# Fitting a helical minibinder to an Acetobacter Mor domain

A site that mixes aromatic rings, exposed backbone and positive charges asks several things of a binder at once. Greasy surfaces need covering, while polar groups that give up water need new partners. The Mor transcription activator domain-containing protein from Acetobacter posed this problem for a 79-residue helical minibinder.

Target sequence: MTISAPHTISWLVDAVGDDVALQFLESCAGQRLTVPMKADGSRLASLYGEDVARAICARHGGLHWFVPTCKSWRVAHYARMGMTVNEMAQRAGITFQGVHALLKSGGGRPPRERSVDPRQPDLF

Starting binder sequence: SFKSLSHEEKLRRIKEIFEKNRPAFEEFFDAIKDDSPDDISEALMNRSFFIAQLLGDESVFPDMLKEMEKKYKEFIAAQ

The two are predicted to dock like this:
């Protein structure tokens, strides 16, 4: 089963891989993160590693960021890991019914041909 | 600066941002349209908050999100 990351996190997955991005989301999903201007020497880098911090700072440096929950993507990964529905619900912070609904609507999608980065230079 | 504008002027500027940057917004909408409904909602929210911060006025985030959702629905309906 192919598990495509949603647009909100695909840039991080591309930079650090599924496992590291998933681990980051398990710590920070749904939080409002204050992102430092630079990754080097930051608390973000000490907590999650230089590659994670660099990707996040490149995208959101000096701004606040609502870290996405990516519930469908996370549930799909937990299912691949062999977790029960109750384990997925606990791990993702959602109800048993929420997991069931996401598994029915989620699942493998073809990889996106191109990801559009919201931080692309598009001056307002 | 944007923050010093009246509320009415802020709303007008928000609509201008969408009109002036329509191709970029439609490219973004096209990129998210196949994500799950929850992921689409988070993408619209994230983009709206990002824009409000670039304008220097986080207080317009609710109005920005409302316009973003409206434009997304219009984009989908036109597909």
């Amino acid at each position: 089963m192919t598990i495509s990351a949603p647009h909100t996190i695909s840039w991080l997955v591309d930079a650090v891989g599924d496992d590291v991005a998933l681990q980051f989301l398990e710590s920070c999903a749904g939080q409002r993160l204050t992102v430092p201007m630079k990754a080097d020497g930051s608390r973000l880098a000490s907590l999650y590693g230089e590659d994670v911090a660099r990707a996040i700072c490149a995208r959101h440096g000096g701004l606040h960021w609502f870290v996405p929950t990516c519930k469908s993507w996370r549930v799909a990964h937990y299912a691949r890991m062999g977790m029960t529905v109750n384990e997925m619900a606990q791990r993702a912070g959602i109800t048993f019914q929420g997991v069931h609904a996401l598994l029915k609507s989620g699942g493998g999608r073809p990889p996106r041909e191109r990801s559009v980065d919201p931080r692309q230079p598009d001056l307002f | 600066s944007f923050k010093s504008l009246s509320h009415e002027e802020k709303l007008r500027r928000i609509k201008e941002i969408f009109e002036k940057n329509r191709p970029a917004f439609e490219e973004f909408f096209d990129a998210i349209k196949d994500d799950s409904p929850d992921d689409i909602s988070e993408a619209l929210m994230n983009r709206s908050f990002f824009i409000a911060q670039l304008l220097g006025d986080e207080s317009v985030f609710p109005d920005m999100l409302k316009e973003m959702e409206k434009k997304y629905k219009e984009f989908i309906a036109a597909q």

Every structure and binding effect described here was computed, so however plausible they seem, none is a measurement.

In the starting model, the binder's first helix and the following loop lay against target P6 and H7. Its second helix ran along the target strand holding L63, H64 and F66 and the loop from P68 to C70, while its third helix reached target R32. Each step applied paired replacements to the running best.

## Step 1: D34→A and D35→I

Binder D34 made a backbone hydrogen bond with target R109. Binder D35 rested on target P6, hydrogen-bonded to the H7 backbone and formed salt bridges with R109 and R112.

The variant was predicted to be a much weaker binder and was dropped. It had no reliable placement on the target. Isoleucine cannot accept a hydrogen bond, a possible cause, though the alanine may also have mattered.

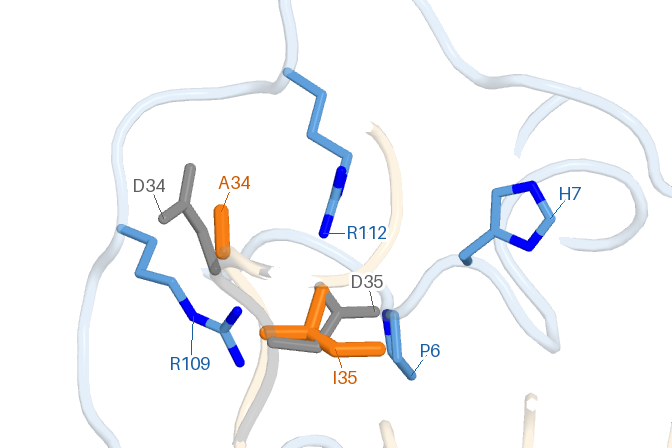
D35→I and D34→A overlaid on the earlier pose near target P6, H7, R109 and R112, with old side chains gray, new ones orange and target residues blue. These views use one predicted model apiece and draw its polar contacts as dashes; only those that persist from model to model count as bonds in the text.

## Step 2: D39→P and E42→M

Binder D39 touched target P6. Binder E42 lay against target P68 and T69, hydrogen-bonding to T69 and to the backbone of T69 and C70.

The predicted outcome was a large loss of affinity, so the starting design stayed. The complex could not be modelled with confidence. Methionine cannot reproduce a carboxylate's hydrogen bonds, and proline can disturb a helix, so either could have been responsible.

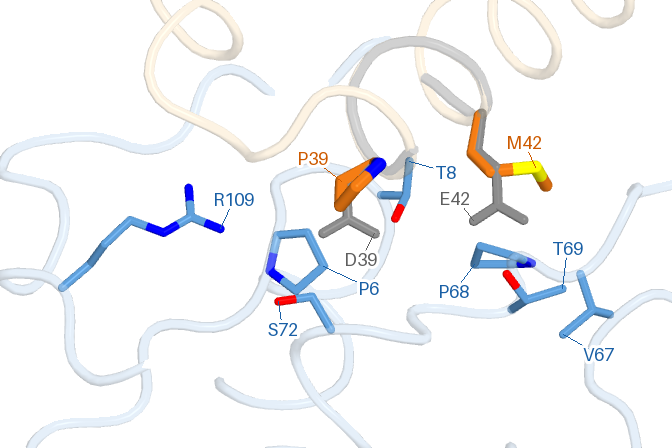
E42→M and D39→P overlaid on the earlier pose, near target P6, P68, T69 and S72.

## Step 3: E42→D and E58→K

This step shortened binder E42, the partner of target T69 and C70, and reversed the charge of binder E58, which formed a salt bridge with target R32.

Following these replacements, the complex showed severely impaired binding in the prediction, and neither was kept. No dependable pose emerged. Aspartate keeps the charge but is one carbon shorter, perhaps too short to reach the target loop.

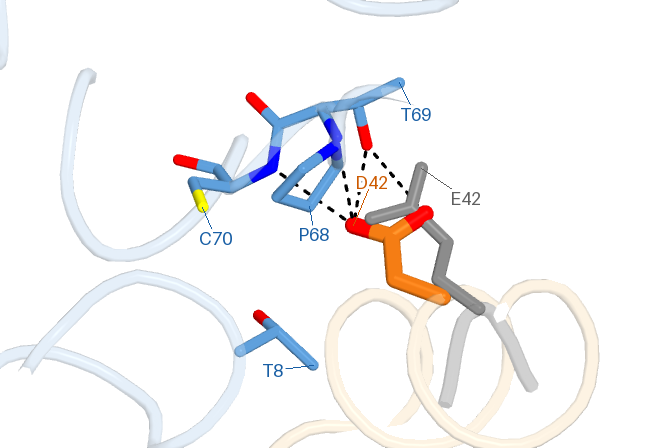
E42→D beside target T8, P68, T69 and C70.

## Step 4: D35→E and S36→N

Binder D35 contacted target P6, H7, R109 and R112, while binder S36 only grazed target S72 and R109.

This variant was predicted to be a stronger binder and became the running best. Binder E35 kept the P6 contact and the H7 backbone hydrogen bond but lost the salt bridges. Binder N36 settled against target S72 and hydrogen-bonded to S105. The longer amide may have improved the fit, although its effect was not separated from the glutamate's.

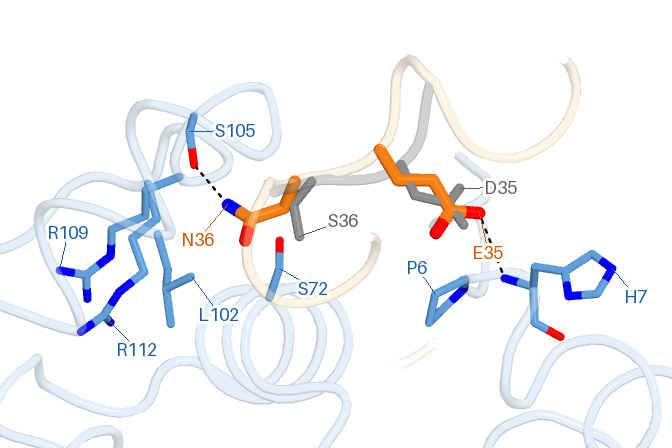
D35→E and S36→N with target P6, H7, S72, S105, R109 and R112.

## Step 5: F50→L and E58→K

Binder F50 lay on target L63, and binder E58 paired with target R32.

The prediction was essentially no change in affinity, so the running best stood. Binder L50 hardly reached L63. Binder K58 sat near the like charge of R32 but leaned on target H64 and hydrogen-bonded to it, perhaps offsetting the lost salt bridge. This tolerance for lysine cast more suspicion on E42→D in step 3.

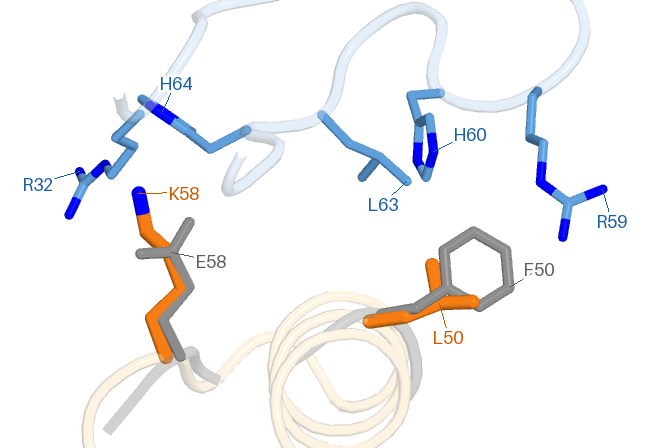
E58→K and F50→L with target R32, R59, L63 and H64.

## Step 6: N36→H and E58→Y

Binder N36 contacted target S72 and S105, and binder E58 held its salt bridge to target R32.

The modelled complex showed greatly impaired binding, and the pair was discarded. The binder shifted, with its H36 keeping the old contacts and adding target L102, and its Y58 resting on target H64. Tyrosine made neither glutamate's salt bridge nor lysine's hydrogen bond, which may have contributed.

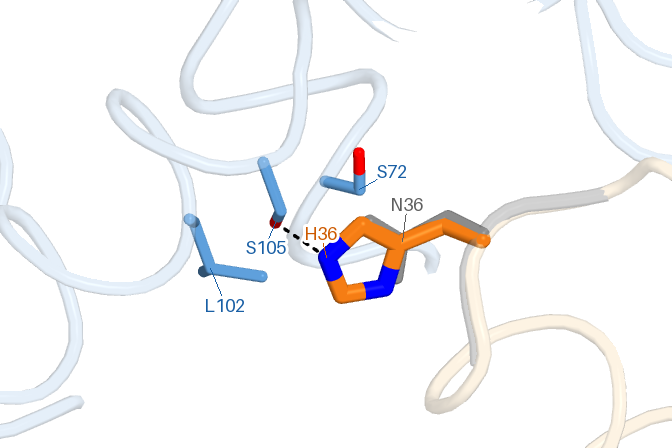
N36→H near target S72, L102 and S105, with the old binder overlaid on the new pose.

## Step 7: F28→D and D39→E

Binder F28 lay against target H7, and binder D39 against target P6.

The variant was predicted to be about equally effective and was not adopted. In a shifted pose, binder D28 had no lasting contact, while E39 touched target P6 and S72 and formed a salt bridge with R109. Binder I17 and K20 also picked up target L123 and F124, respectively. These gains may have balanced the loss of the ring.

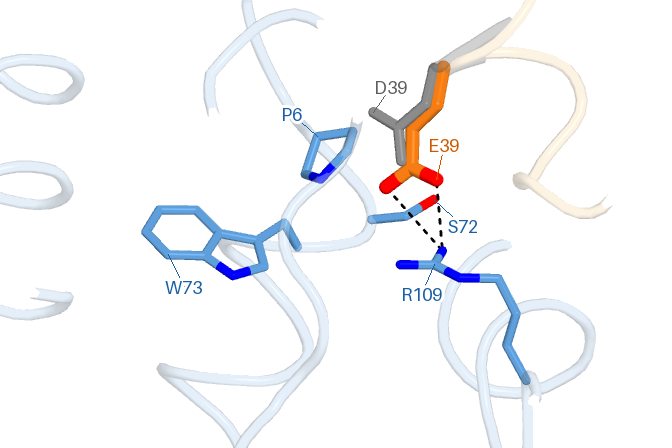
D39→E near target P6, S72, W73 and R109, with the old binder overlaid on the new pose.

## Step 8: F28→Q and L54→D

Binder F28 covered target H7, whereas binder L54 only brushed target L63.

The predicted result was a steep fall in affinity, and both replacements were rejected. The binder's position became uncertain. Since a design without F28 had held up in step 7, placing a charge beside the greasy L63 was a plausible culprit, though never tested alone.

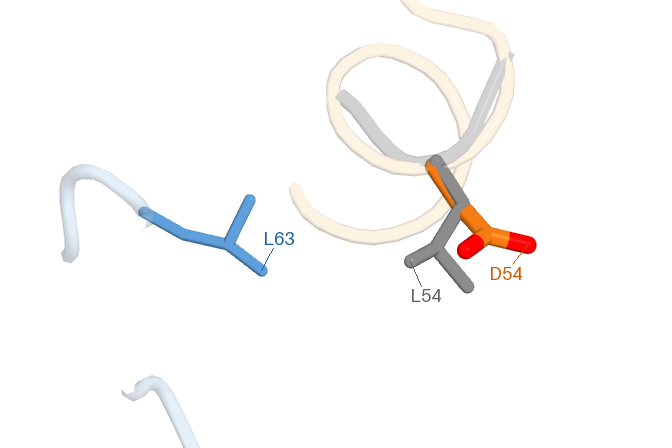
L54→D beside target L63, overlaid on the earlier pose.

## Step 9: F28→L and N46→R

Binder F28 touched target H7. Binder N46 by now made only glancing contact with target T8, H60, W65 and F66.

With these replacements, computed binding was badly impaired, and the running best remained. There was no trustworthy pose to inspect. Arginine may have been too bulky for the space around position 46, but the leucine could not be excluded.

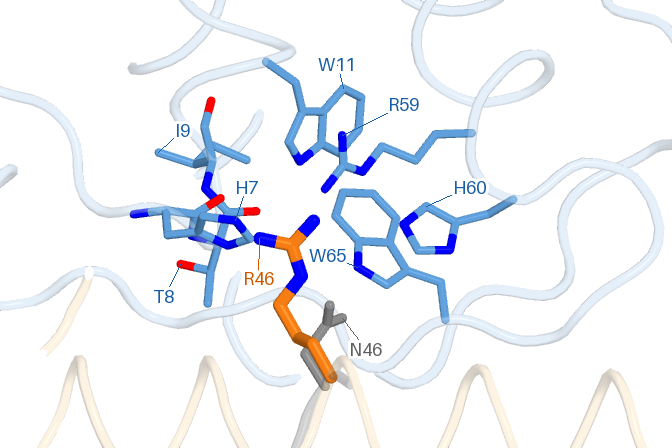
N46→R overlaid on the earlier pose, near target T8, R59, H60 and W65.

## Step 10: F28→W and E58→L

This step enlarged the binder ring lying on target H7 and removed the binder acid paired with target R32.

The variant was expected to be a far weaker binder and was set aside. It found no convincing arrangement on the target. Leucine offers no polar group to R32 or H64, and tryptophan may have crowded H7, but both explanations remained guesses.

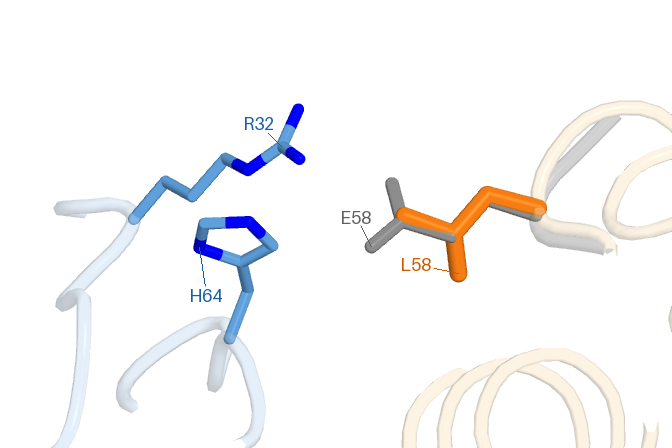
E58→L near target R32 and H64, overlaid on the earlier pose.

## Step 11: E35→S and E42→K

Both binder glutamates hydrogen-bonded to target backbone, E35 at H7 and E42 at T69 and C70.

The predicted outcome was a large drop in affinity, so both glutamates stayed. The complex could not be placed reliably. Serine is short, and lysine donates hydrogen bonds where glutamate accepts them, so both attachments were probably compromised.

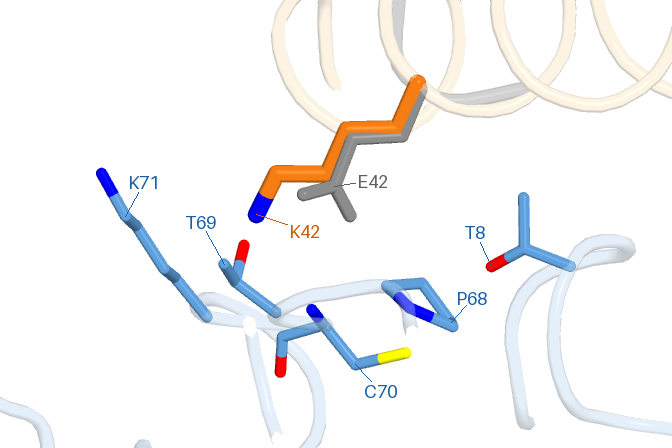
E42→K overlaid on the earlier pose, near target P68, T69, C70 and K71.

## Step 12: E35→A and N36→H

Binder E35 engaged target P6 and H7, and binder N36 engaged target S72 and S105.

After these replacements, the model showed strongly impaired binding, and neither was carried forward. Binder H36 retained both partners, but A35 touched only target P111. Losing the H7 hydrogen bond was a likely cost. Histidine also appeared in the poor step 6 variant, however, so it may have shared the blame.

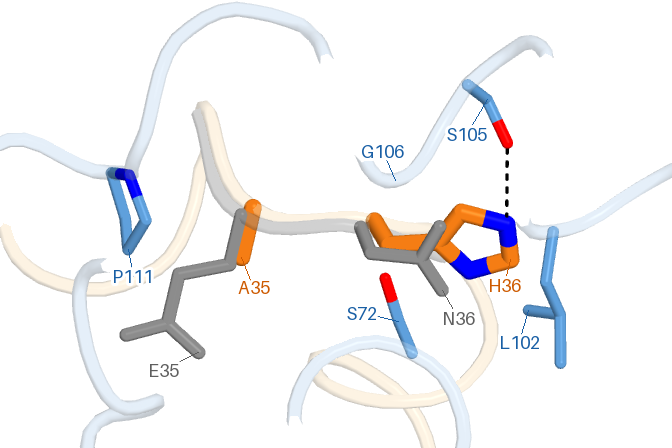
N36→H and E35→A near target S72, S105 and P111, with the old binder overlaid on the new pose.

## Step 13: F49→Y and F50→E

Binder F49 lay across target H64 and F66, and binder F50 on target L63.

The variant was predicted to bind more strongly and became the running best. Binder Y49 kept its ring contacts and also touched and hydrogen-bonded to target R32, while binder E50 formed a salt bridge with target R59. Binder M45 now rested on target F66, and binder L54 on target L63. The pair probably helped by giving the arginines polar partners while the greasy surface stayed covered.

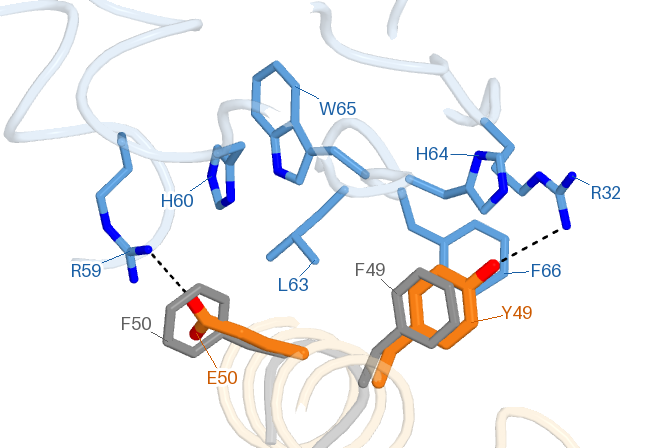
F49→Y and F50→E with target R32, R59, L63, H64 and F66.

## Step 14: N46→L and Q53→D

Binder N46 skimmed target T8, W65, F66 and P68. Binder Q53 lay on target L63 and H64 and hydrogen-bonded to the H64 backbone.

The prediction was a loss of affinity, so the running best was retained. The pose moved: binder L46 met target F66 and P68, D53 hydrogen-bonded to H64 and touched F66, and D38 reached target S72 and L102. But Q53's backbone bond was gone, binder M45 left F66, and Y49 lost its R32 hydrogen bond and H64 contact. These losses apparently outweighed the gains.

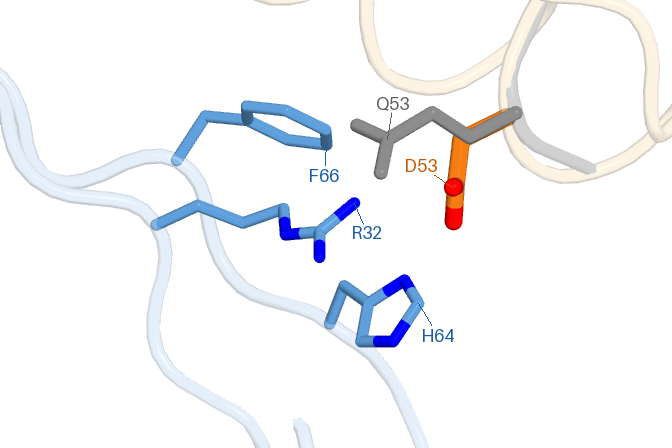
Q53→D near target R32, H64 and F66, with the old binder overlaid on the new pose.

## Step 15: N46→L and E58→A

Binder N46 sat loosely near target T8, W65, F66 and P68, and binder E58 paired with target R32.

The resulting complex showed heavily impaired binding in the model and was not kept. Binder L46 pressed against target T8, F66 and P68, while A58 made no persistent contact. As in step 14, binder M45 left F66 and Y49 lost its hydrogen bond to R32, suggesting that leucine at 46 disturbed its neighbours.

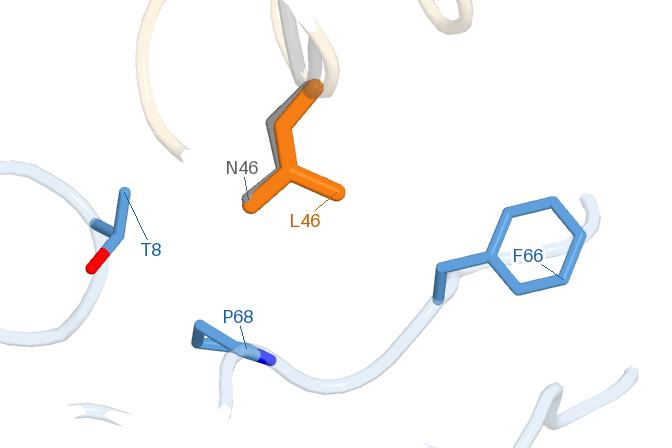
N46→L near target T8, F66 and P68, with the old binder overlaid on the new pose.

## Step 16: A43→M and E58→D

Binder A43 just reached target T8, and binder E58 bridged to target R32.

This variant was predicted to be a much poorer binder and was dropped. No credible pose resulted. Methionine may have crowded T8, or the shorter acid may have fallen short of both R32 and H64.

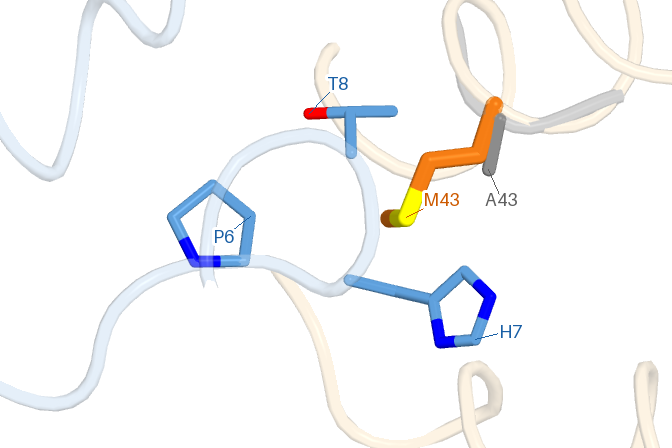
A43→M near target P6, H7 and T8, overlaid on the earlier pose.

## Step 17: Y49→R and E50→N

Binder Y49 contacted target R32, H64 and F66, and binder E50 paired with target R59.

The computed outcome was a major loss of affinity, leaving the running best unchanged. The binder's placement was unresolved. Trading a ring for a positive charge near R32 was the likelier cause, since earlier designs had managed without an acid at 50.

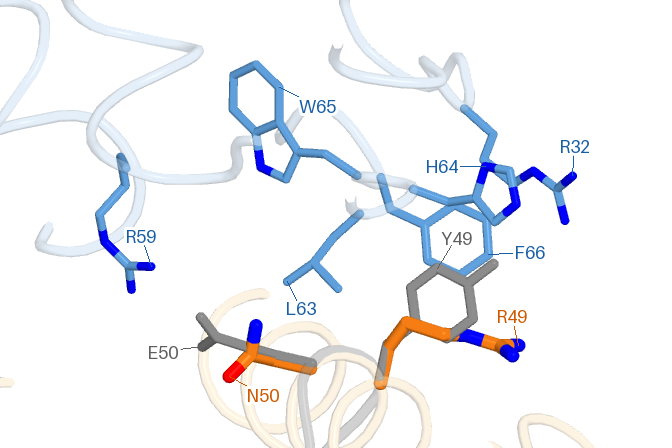
Y49→R and E50→N overlaid on the earlier pose, near target R32, R59, H64 and F66.

## The overall best design

The best design came from step 13 and carried D35→E, S36→N, F49→Y and F50→E. It had a confidently modelled interface and was predicted to bind far better than the start.

Final binder sequence: SFKSLSHEEKLRRIKEIFEKNRPAFEEFFDAIKDENPDDISEALMNRSYEIAQLLGDESVFPDMLKEMEKKYKEFIAAQ

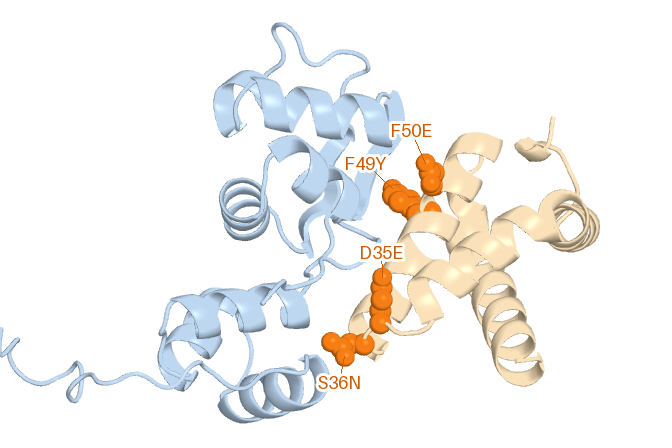
The final complex, with the target pale blue, the binder pale orange and side chains that differ from the start as orange spheres.

## What this target wants

The predictions favor binder acids that reach exposed target backbone: glutamate at 42 for T69 and C70, and an acid at 35 for H7, with glutamate in the best design. They also favor asparagine at 36 against target S72 and glutamine at 53 for the target H64 backbone.

Along the target strand, the models favor an aromatic ring at binder position 49 over H64 and F66, with binder M45 and L54 covering F66 and L63. Tyrosine at 49 and glutamate at 50 together supplied partners for target R32 and R59. Binder position 58 appeared to need a long, charged side chain: glutamate paired with R32, though lysine was tolerated alongside F50→L. Binder F28 and I32 covered target H7, but F28 could be traded away alongside D39→E.

The predictions argue against replacing binder E42, removing the acid at 35, or putting a positive charge at 49. Histidine at 36, proline at 39, larger side chains at 43 or 46, aspartate at 53 or 54, and short or nonpolar residues at 58 also appeared only in variants predicted to bind worse. Because every replacement came with a partner, these preferences remain inferences about individual positions.